# Designing a minibinder against a Lacibacter lipoprotein

Our target is a lipoprotein from Lacibacter.

Target sequence: MKHLFLALIALAFVFTSCTKEANCIEGTIQWGGEPAADGLGWYLESEEFTKPVKLKNLSSTYQVDDLAVSACLLKTDEKYQCFCAEPLDVYSIKSIHKR

Starting binder sequence: DEEIERIIRIIIRLIIIALNNVDDEELIRRAISTIRKKIRELLKRAKNEEEKQRIRSIKRRTYSIFKYIIELYRRRRQQQ

The predicted pose of the binder on its target:
Amino acid sequence: MKHLFLALIALAFVFTSCTKEANCIEGTIQWGGEPAADGLGWYLESEEFTKPVKLKNLSSTYQVDDLAVSACLLKTDEKYQCFCAEPLDVYSIKSIHKR
Amino acid sequence: DEEIERIIRIIIRLIIIALNNVDDEELIRRAISTIRKKIRELLKRAKNEEEKQRIRSIKRRTYSIFKYIIELYRRRRQQQ
Repeated sequence: MKHLFLALIALAFVFTSCTKEANCIEGTIQWGGEPAADGLGWYLESEEFTKPVKLKNLSSTYQVDDLAVSACLLKTDEKYQCFCAEPLDVYSIKSIHKR
Repeated sequence: DEEIERIIRIIIRLIIIALNNVDDEELIRRAISTIRKKIRELLKRAKNEEEKQRIRSIKRRTYSIFKYIIELYRRRRQQQ
């Protein structure tokens, strides 16, 4: 009985210890067309990703097409619906600076 | 650069295909996805800021055309 209870507590720790890991990458800010017309809006292009990296809440300071940046990102559970081959994963920006 | 011009011609061909098939959602989605990849290739090959500005202009014009294509697609869906 006590061993099963301890096992359940240990299993809960494993699940609750799953932390989001920031990914710090270099890339360029890209304009992917008007969101109201199902364009991508502002996204990050990087060699480390095969798909556009949809950005959540990009500051207007960084809304410059083809701007070189370094960014630390956190993957969210959100999907971005677009006129694209498949919905995009949405990333939040932990930090960003111009290169 | 001869490769840059070849890639631009591919983008134009994809636009024409999408324009001729505005009721084919999957084809439009594949075309614009491929075009985004081709624009990425162009930006990698650009040697200077002047070439990058040309590519950014092509990008803007291409996305304006696709806005129109998607509006036509939606109009046809609304008529059903």

The structures here are computed rather than measured, so take every effect on binding as a prediction.

## Around the target's F83 and Q30

We begin with R to N at position 29 and Y to E at position 73. Both original residues rest on the target's F83, and R29 also packs on its C84 and hydrogen-bonds to the backbone of C82 and C84. Predicted affinity decreases sharply. The variant has no reliable placement, so we cannot read its contacts. Small or acidic side chains may cover that phenyl ring poorly, but we cannot separate the two mutations.

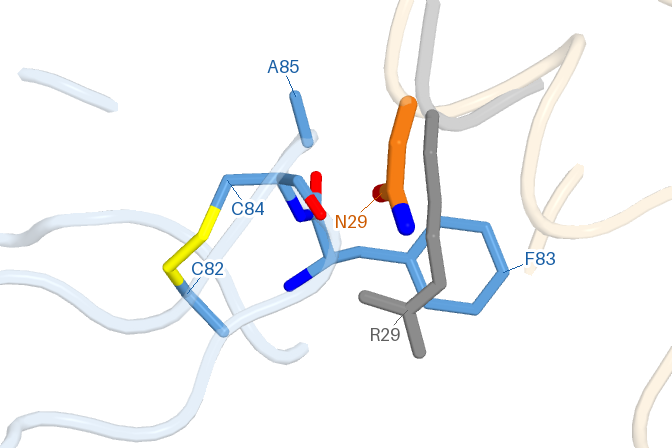
R to N at position 29, overlaid on the earlier pose near target C82 to A85, with the old side chain gray, the new one orange and the target blue. Only one of the repeated predictions is pictured each time, with dashes for its possible hydrogen bonds; the discussion ignores those that don't recur across predictions.

Still on the starting design, we try R to K at position 29, with R to W at position 56, where arginine packs on the target's D65 and D66 and forms a salt bridge with D66. Predicted affinity holds steady. K29 keeps the packing and the hydrogen bond to C84, while W56 simply lies against D66. Lysine seems a fair substitute, and that salt bridge looks dispensable.

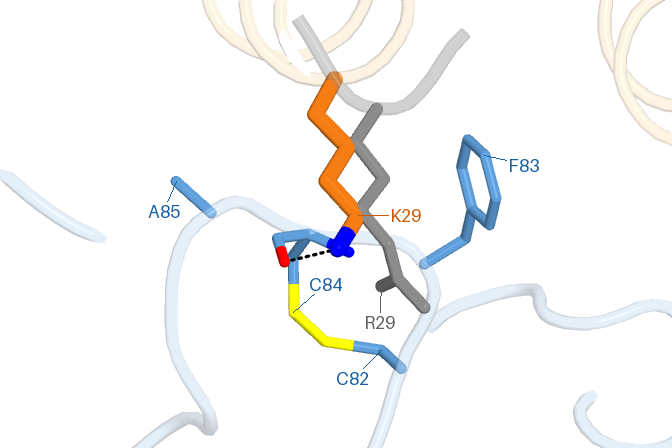
R to K at position 29, beside target C82 to A85.

Now take L to R at position 43, in the binder's second helix, where leucine touches the target's D66. Predicted affinity increases greatly, and this becomes the running best. R43 hydrogen-bonds to the target's Q30 and forms a salt bridge with its E45. Nearby, the binder's R40 gains a hydrogen bond to the target's backbone, and its R36 loses one. This polar, acidic surface probably suits a long, positive hydrogen-bond donor much better than a hydrocarbon.

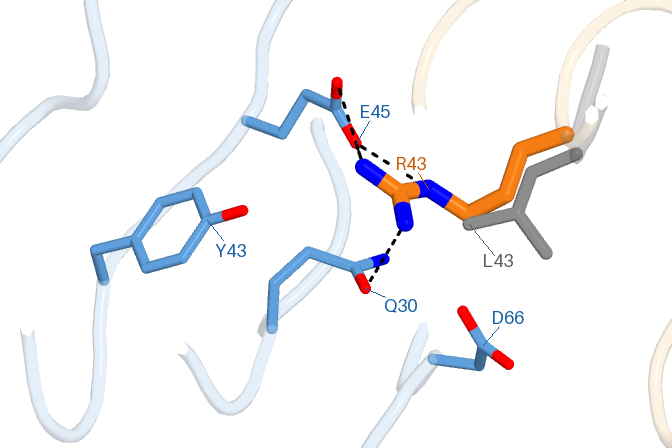
L to R at position 43, with target Q30, Y43, E45 and D66.

The next round makes K to R at position 47, a binder loop residue with no lasting target contact. Predicted affinity is essentially unchanged. Arginine finds no partner either, so we keep lysine.

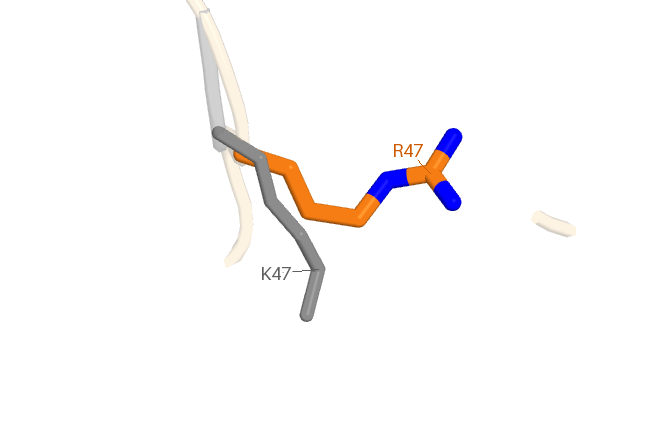
K to R at position 47, with no target residue close enough to draw.

Consider R to F at position 29 together with K to Y at position 44. The arginine holds the target's C82 to C84 stretch, and the lysine pairs with its E47. Here predicted affinity decreases. F29 packs along F83 to A85 without hydrogen bonding, Y44 only grazes E47, and the binder's R43 loses its bond to the target's Q30. Giving up two positive side chains plausibly costs more than the rings return.

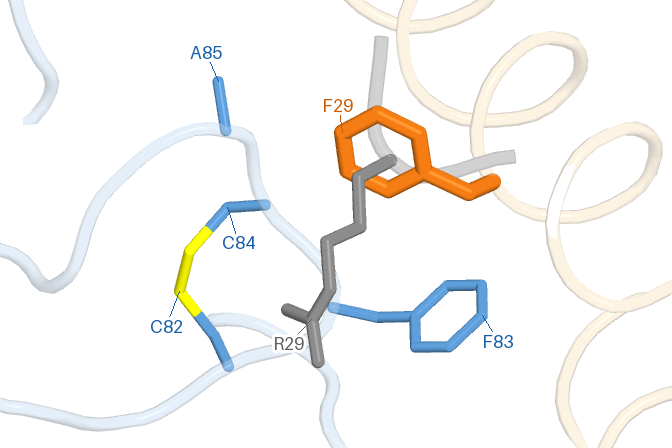
R to F at position 29, against target C82 to A85.

In the binder's first helix comes L to Y at position 19, where leucine has no stable contact with the target. Predicted affinity stays about level. Tyrosine makes none either, and the running best stands.

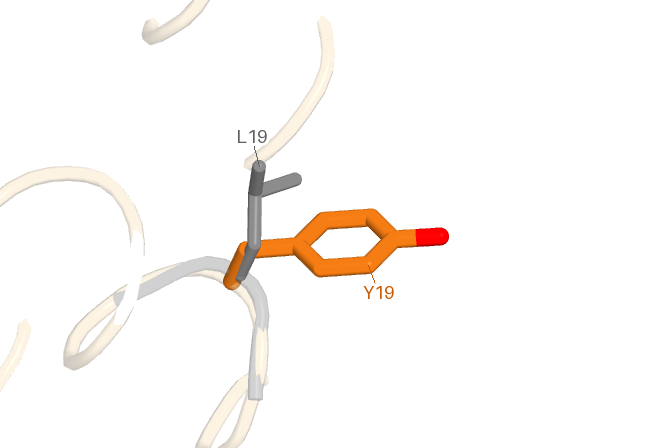
L to Y at position 19, with no target residue in drawing range.

## The target's G32, D38 and A85

Moving to the third helix, we combine R to G at position 56 with Y to F at position 63. R56 sits on the target's D65 and D66, and Y63 on its G32 and G33. The pair decreases predicted affinity. G56 loses contact, and F63 touches only G32. Since tryptophan was tolerated at 56, lost packing or glycine's weak helix preference seems likelier than lost charge, though F63 may contribute.

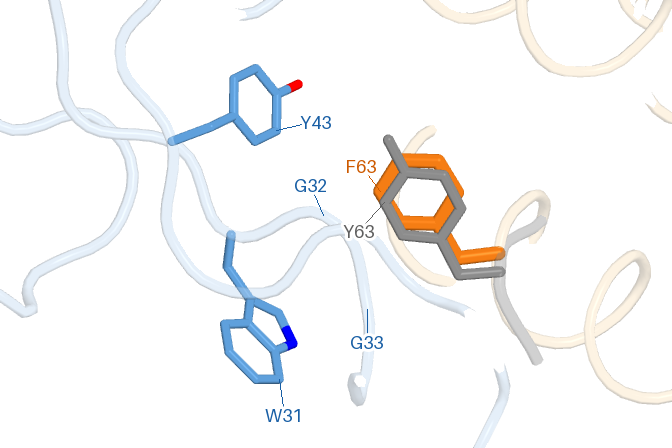
Y to F at position 63, near target W31, G32, G33 and Y43.

Next are S to D at position 33 and R to K at position 74. The serine hydrogen-bonds to the backbone of the target's A85, and the arginine forms a salt bridge with its D38. Predicted affinity increases, and we carry both forward. D33 now packs on A85, and K74 keeps the bridge. These contacts do not explain the gain, or tell us which mutation supplies it.

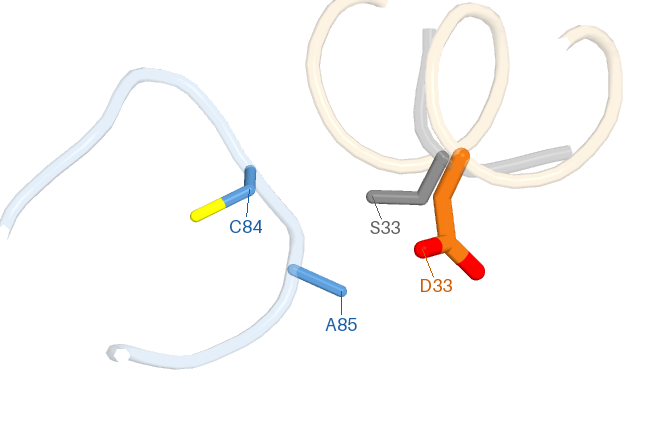
S to D at position 33, beside target C84 and A85.

This round pairs R to F at position 29 with I to L at position 70, both of which pack on the target's F83. We see a large decrease in predicted affinity. F29 retains only F83, losing the backbone hydrogen bonds. L70 spreads onto the target's A37 and D38, but the binder's Y73 leaves F83. Phenylalanine at 29 is common to two setbacks, which makes it a suspect without isolating it.

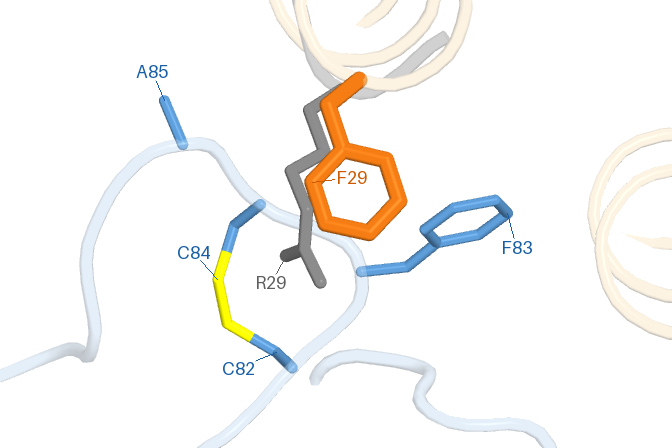
R to F at position 29, with target C82, F83, C84 and A85.

What about K to Y at position 74, where lysine pairs with the target's D38? Predicted affinity barely moves. Tyrosine hydrogen-bonds to D38 and packs on the target's F83, perhaps offsetting the lost salt bridge. Lysine stays.

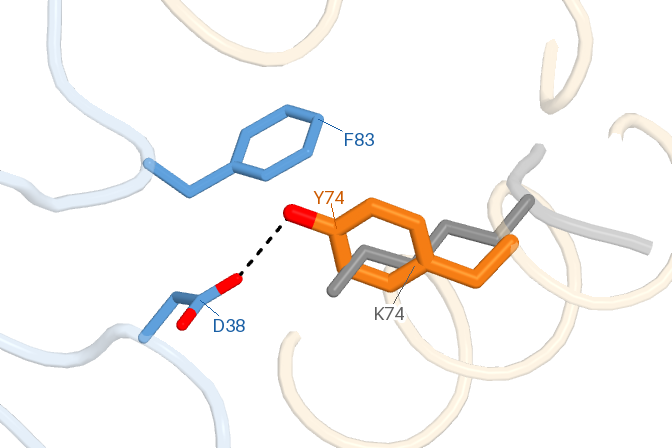
K to Y at position 74, with target D38 and F83.

## The binder's second and third helices

We turn to R to L at position 29 and R to L at position 36. R29 lies along the target's C82 to C84, and R36 on its L40. With both leucines, predicted affinity decreases. L29 preserves the packing without the hydrogen bonds, L36 hardly reaches L40, and the binder's K44 loses its salt bridge. Even beside hydrophobic residues, arginine's reach and charge may be worth more than a short, greasy side chain.

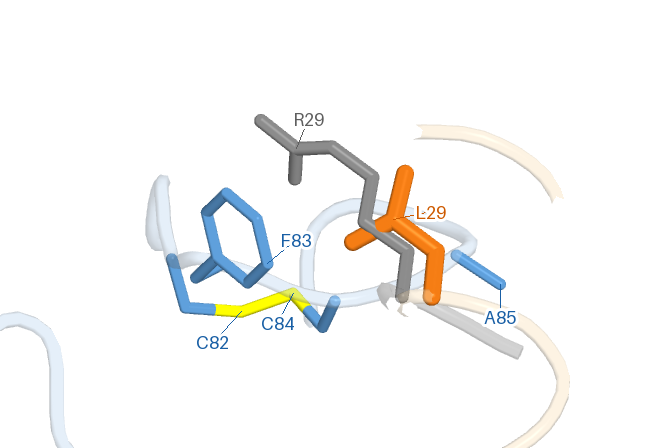
R to L at position 29, next to target C82 to A85.

Then come A to G at position 31 and K to E at position 37, where neither residue steadily touches the target. Predicted affinity increases, giving a new running best. The replacements make no steady contact either. Elsewhere, the binder's R40 gains a hydrogen bond to the backbone of the target's T50 while losing its bridge to E45, and the binder's I70 reaches the target's D38. The helix may settle differently, but the cause is unclear.

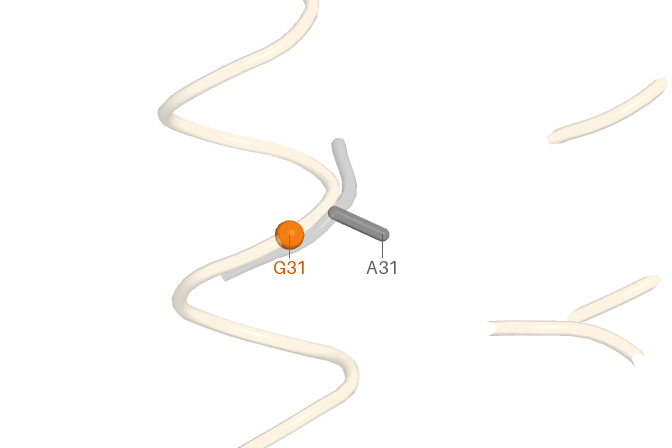
A to G at position 31, with no target residue near enough to show.

On that design, we make Q to E at position 53 and Y to L at position 63. Q53 has no steady contact, and Y63 now touches only the target's G32. The result is an increase in predicted affinity, and both mutations stay. E53 remains off the interface, while L63 packs across the target's W31, G32 and G33. Glycines leave backbone exposed, and leucine may fit it more closely than an aromatic ring, although E53 could also help.

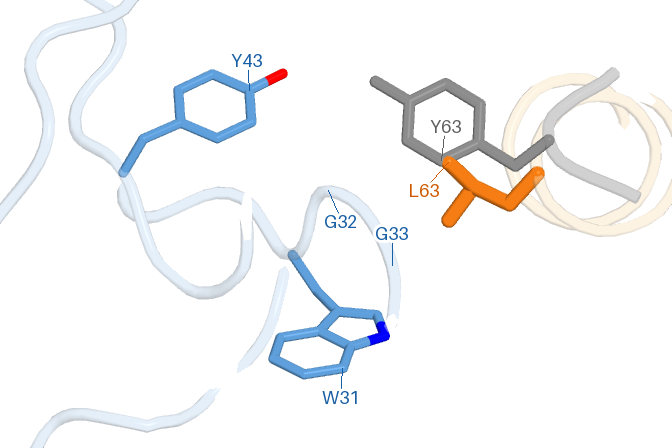
Y to L at position 63, with target W31 to G33 and Y43.

Now we try D to E at position 33 and R to E at position 40. D33 contacts the target's C84 and A85. R40 packs on the target's E45 and hydrogen-bonds to the backbone of S46, F49 and T50. Predicted affinity decreases. E33 switches to a salt bridge with the target's K51, while E40 loses those backbone bonds and puts negative charge beside E45. The binder's R43 also loses its bridge to E45. The charge reversal is the likelier cause.

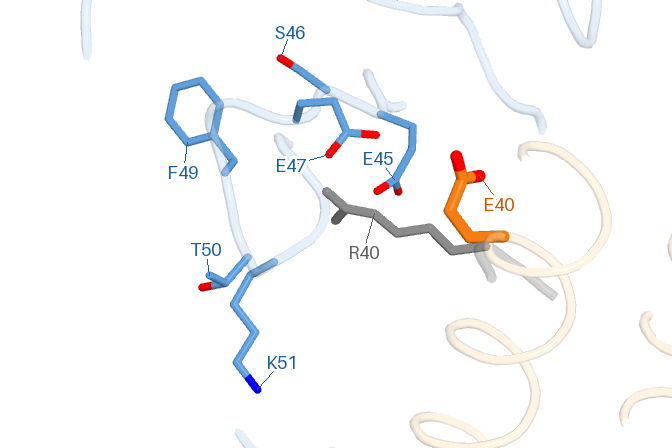
R to E at position 40, facing target E45 to E47 and F49 to K51.

## The target's F83, A37 and acidic patch

Here we have R to K at position 29 and I to F at position 32. Both residues pack on the target's F83, with R29 also bonding to the neighboring backbone. Predicted affinity is much the same, so neither is kept. Both replacements still cover F83, but K29 makes no backbone hydrogen bond. That suggests length and positive charge matter more at 29 than those particular bonds.

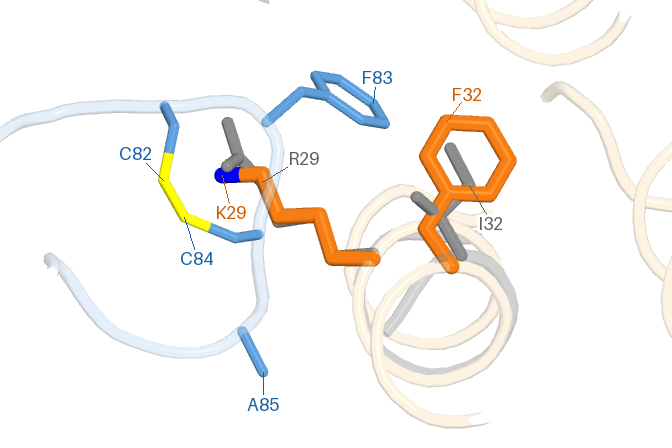
R to K at position 29 and I to F at position 32, around target C82 to A85.

Take K to A at position 67 and Y to H at position 73, which touch the target's A37 and F83, respectively. There is little change in predicted affinity, and the running best stands. A67 only brushes A37, H73 keeps a ring against F83, and the binder's E25 also packs there. The contact with A37 appears to count for little.

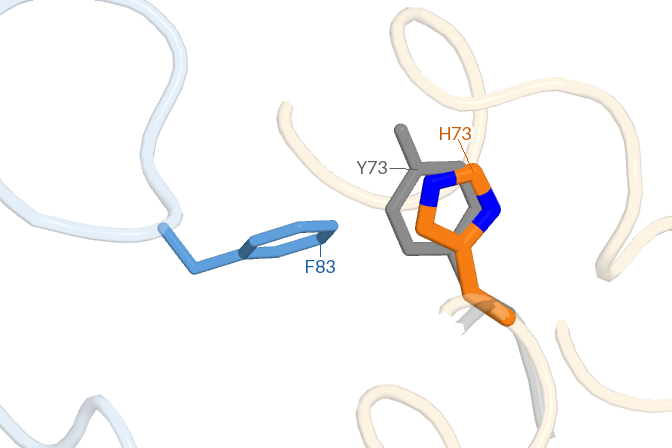
Y to H at position 73, beside target F83.

Another round combines R to L at position 43 with K to W at position 59. Both hydrogen-bond to the target's Q30. R43 also pairs with its E45, and K59 with its D65, besides bonding to the backbone of W31. Predicted affinity decreases steeply, and no dependable pose emerges. Leucine undoes our earlier gain, but the starting design had a pose with leucine there, so losing K59 probably adds to the damage.

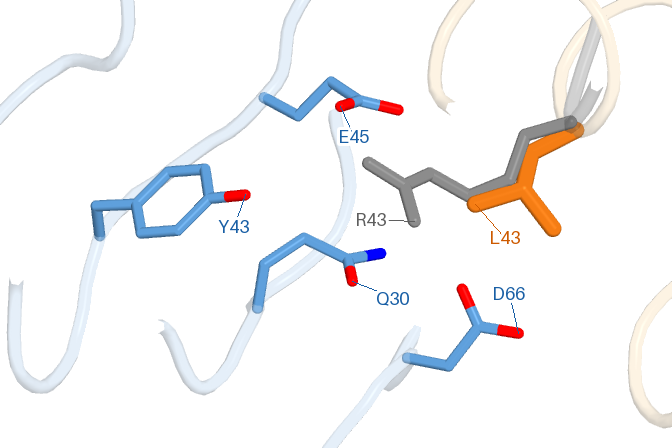
R to L at position 43, overlaid on the earlier pose near target Q30, Y43, E45 and D66.

We also try E to L at position 41, where glutamate has no persistent target contact. Predicted affinity remains about the same. Leucine gains no contact, and we leave it out.

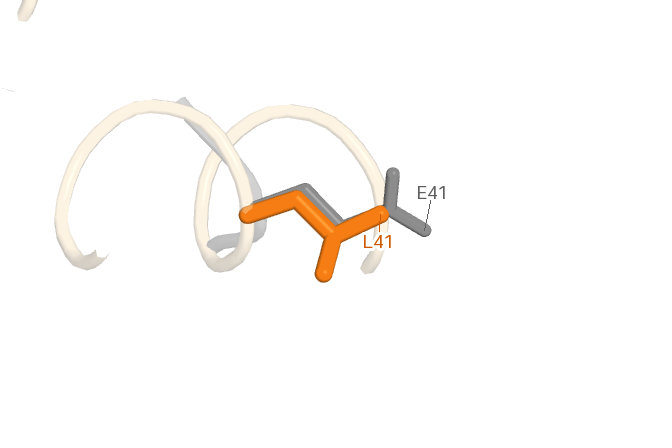
E to L at position 41, with no target residue close enough to appear.

## What this target wants

The overall best carries G31, D33, E37, R43, E53, L63 and K74. It has a confidently modeled interface and far higher predicted affinity than the start.

Final binder sequence: DEEIERIIRIIIRLIIIALNNVDDEELIRRGIDTIREKIRELRKRAKNEEEKERIRSIKRRTLSIFKYIIELYKRRRQQQ

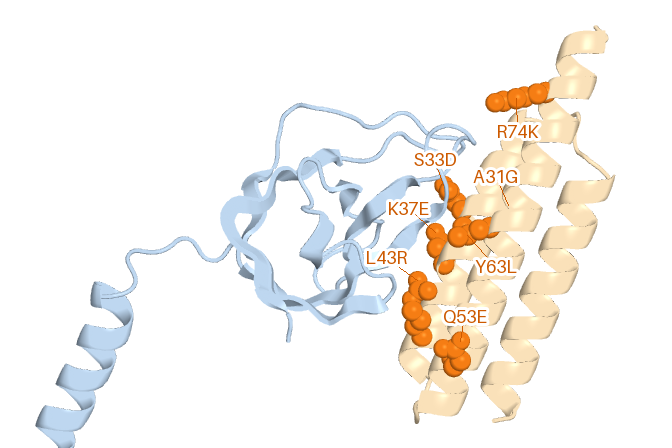
The final complex, with the target pale blue, the binder pale orange and side chains that differ from the start as orange spheres.

The predictions favor long, positive side chains facing the target's polar, acidic surface. The clearest case is the binder's R43, reaching the target's Q30 and E45. Alongside it, keep the binder's R40 against the target's S46 to T50 backbone, K44 by its E47, and K59 by its Q30 and D65.

Around the target's F83, they favor arginine or lysine at binder position 29, hydrophobic packing at 28, 32 and 70, and a ring at 73. Leucine at binder position 63 suits the target's glycine patch, and lysine or tyrosine at 74 can engage its D38.

Most of the cautions come from paired mutations, so hold them loosely. The predictions argue against short or hydrophobic residues at binder position 29, an acid at 40 or 73, glycine at 56, and above all hydrophobic replacements for the positive pair at 43 and 59.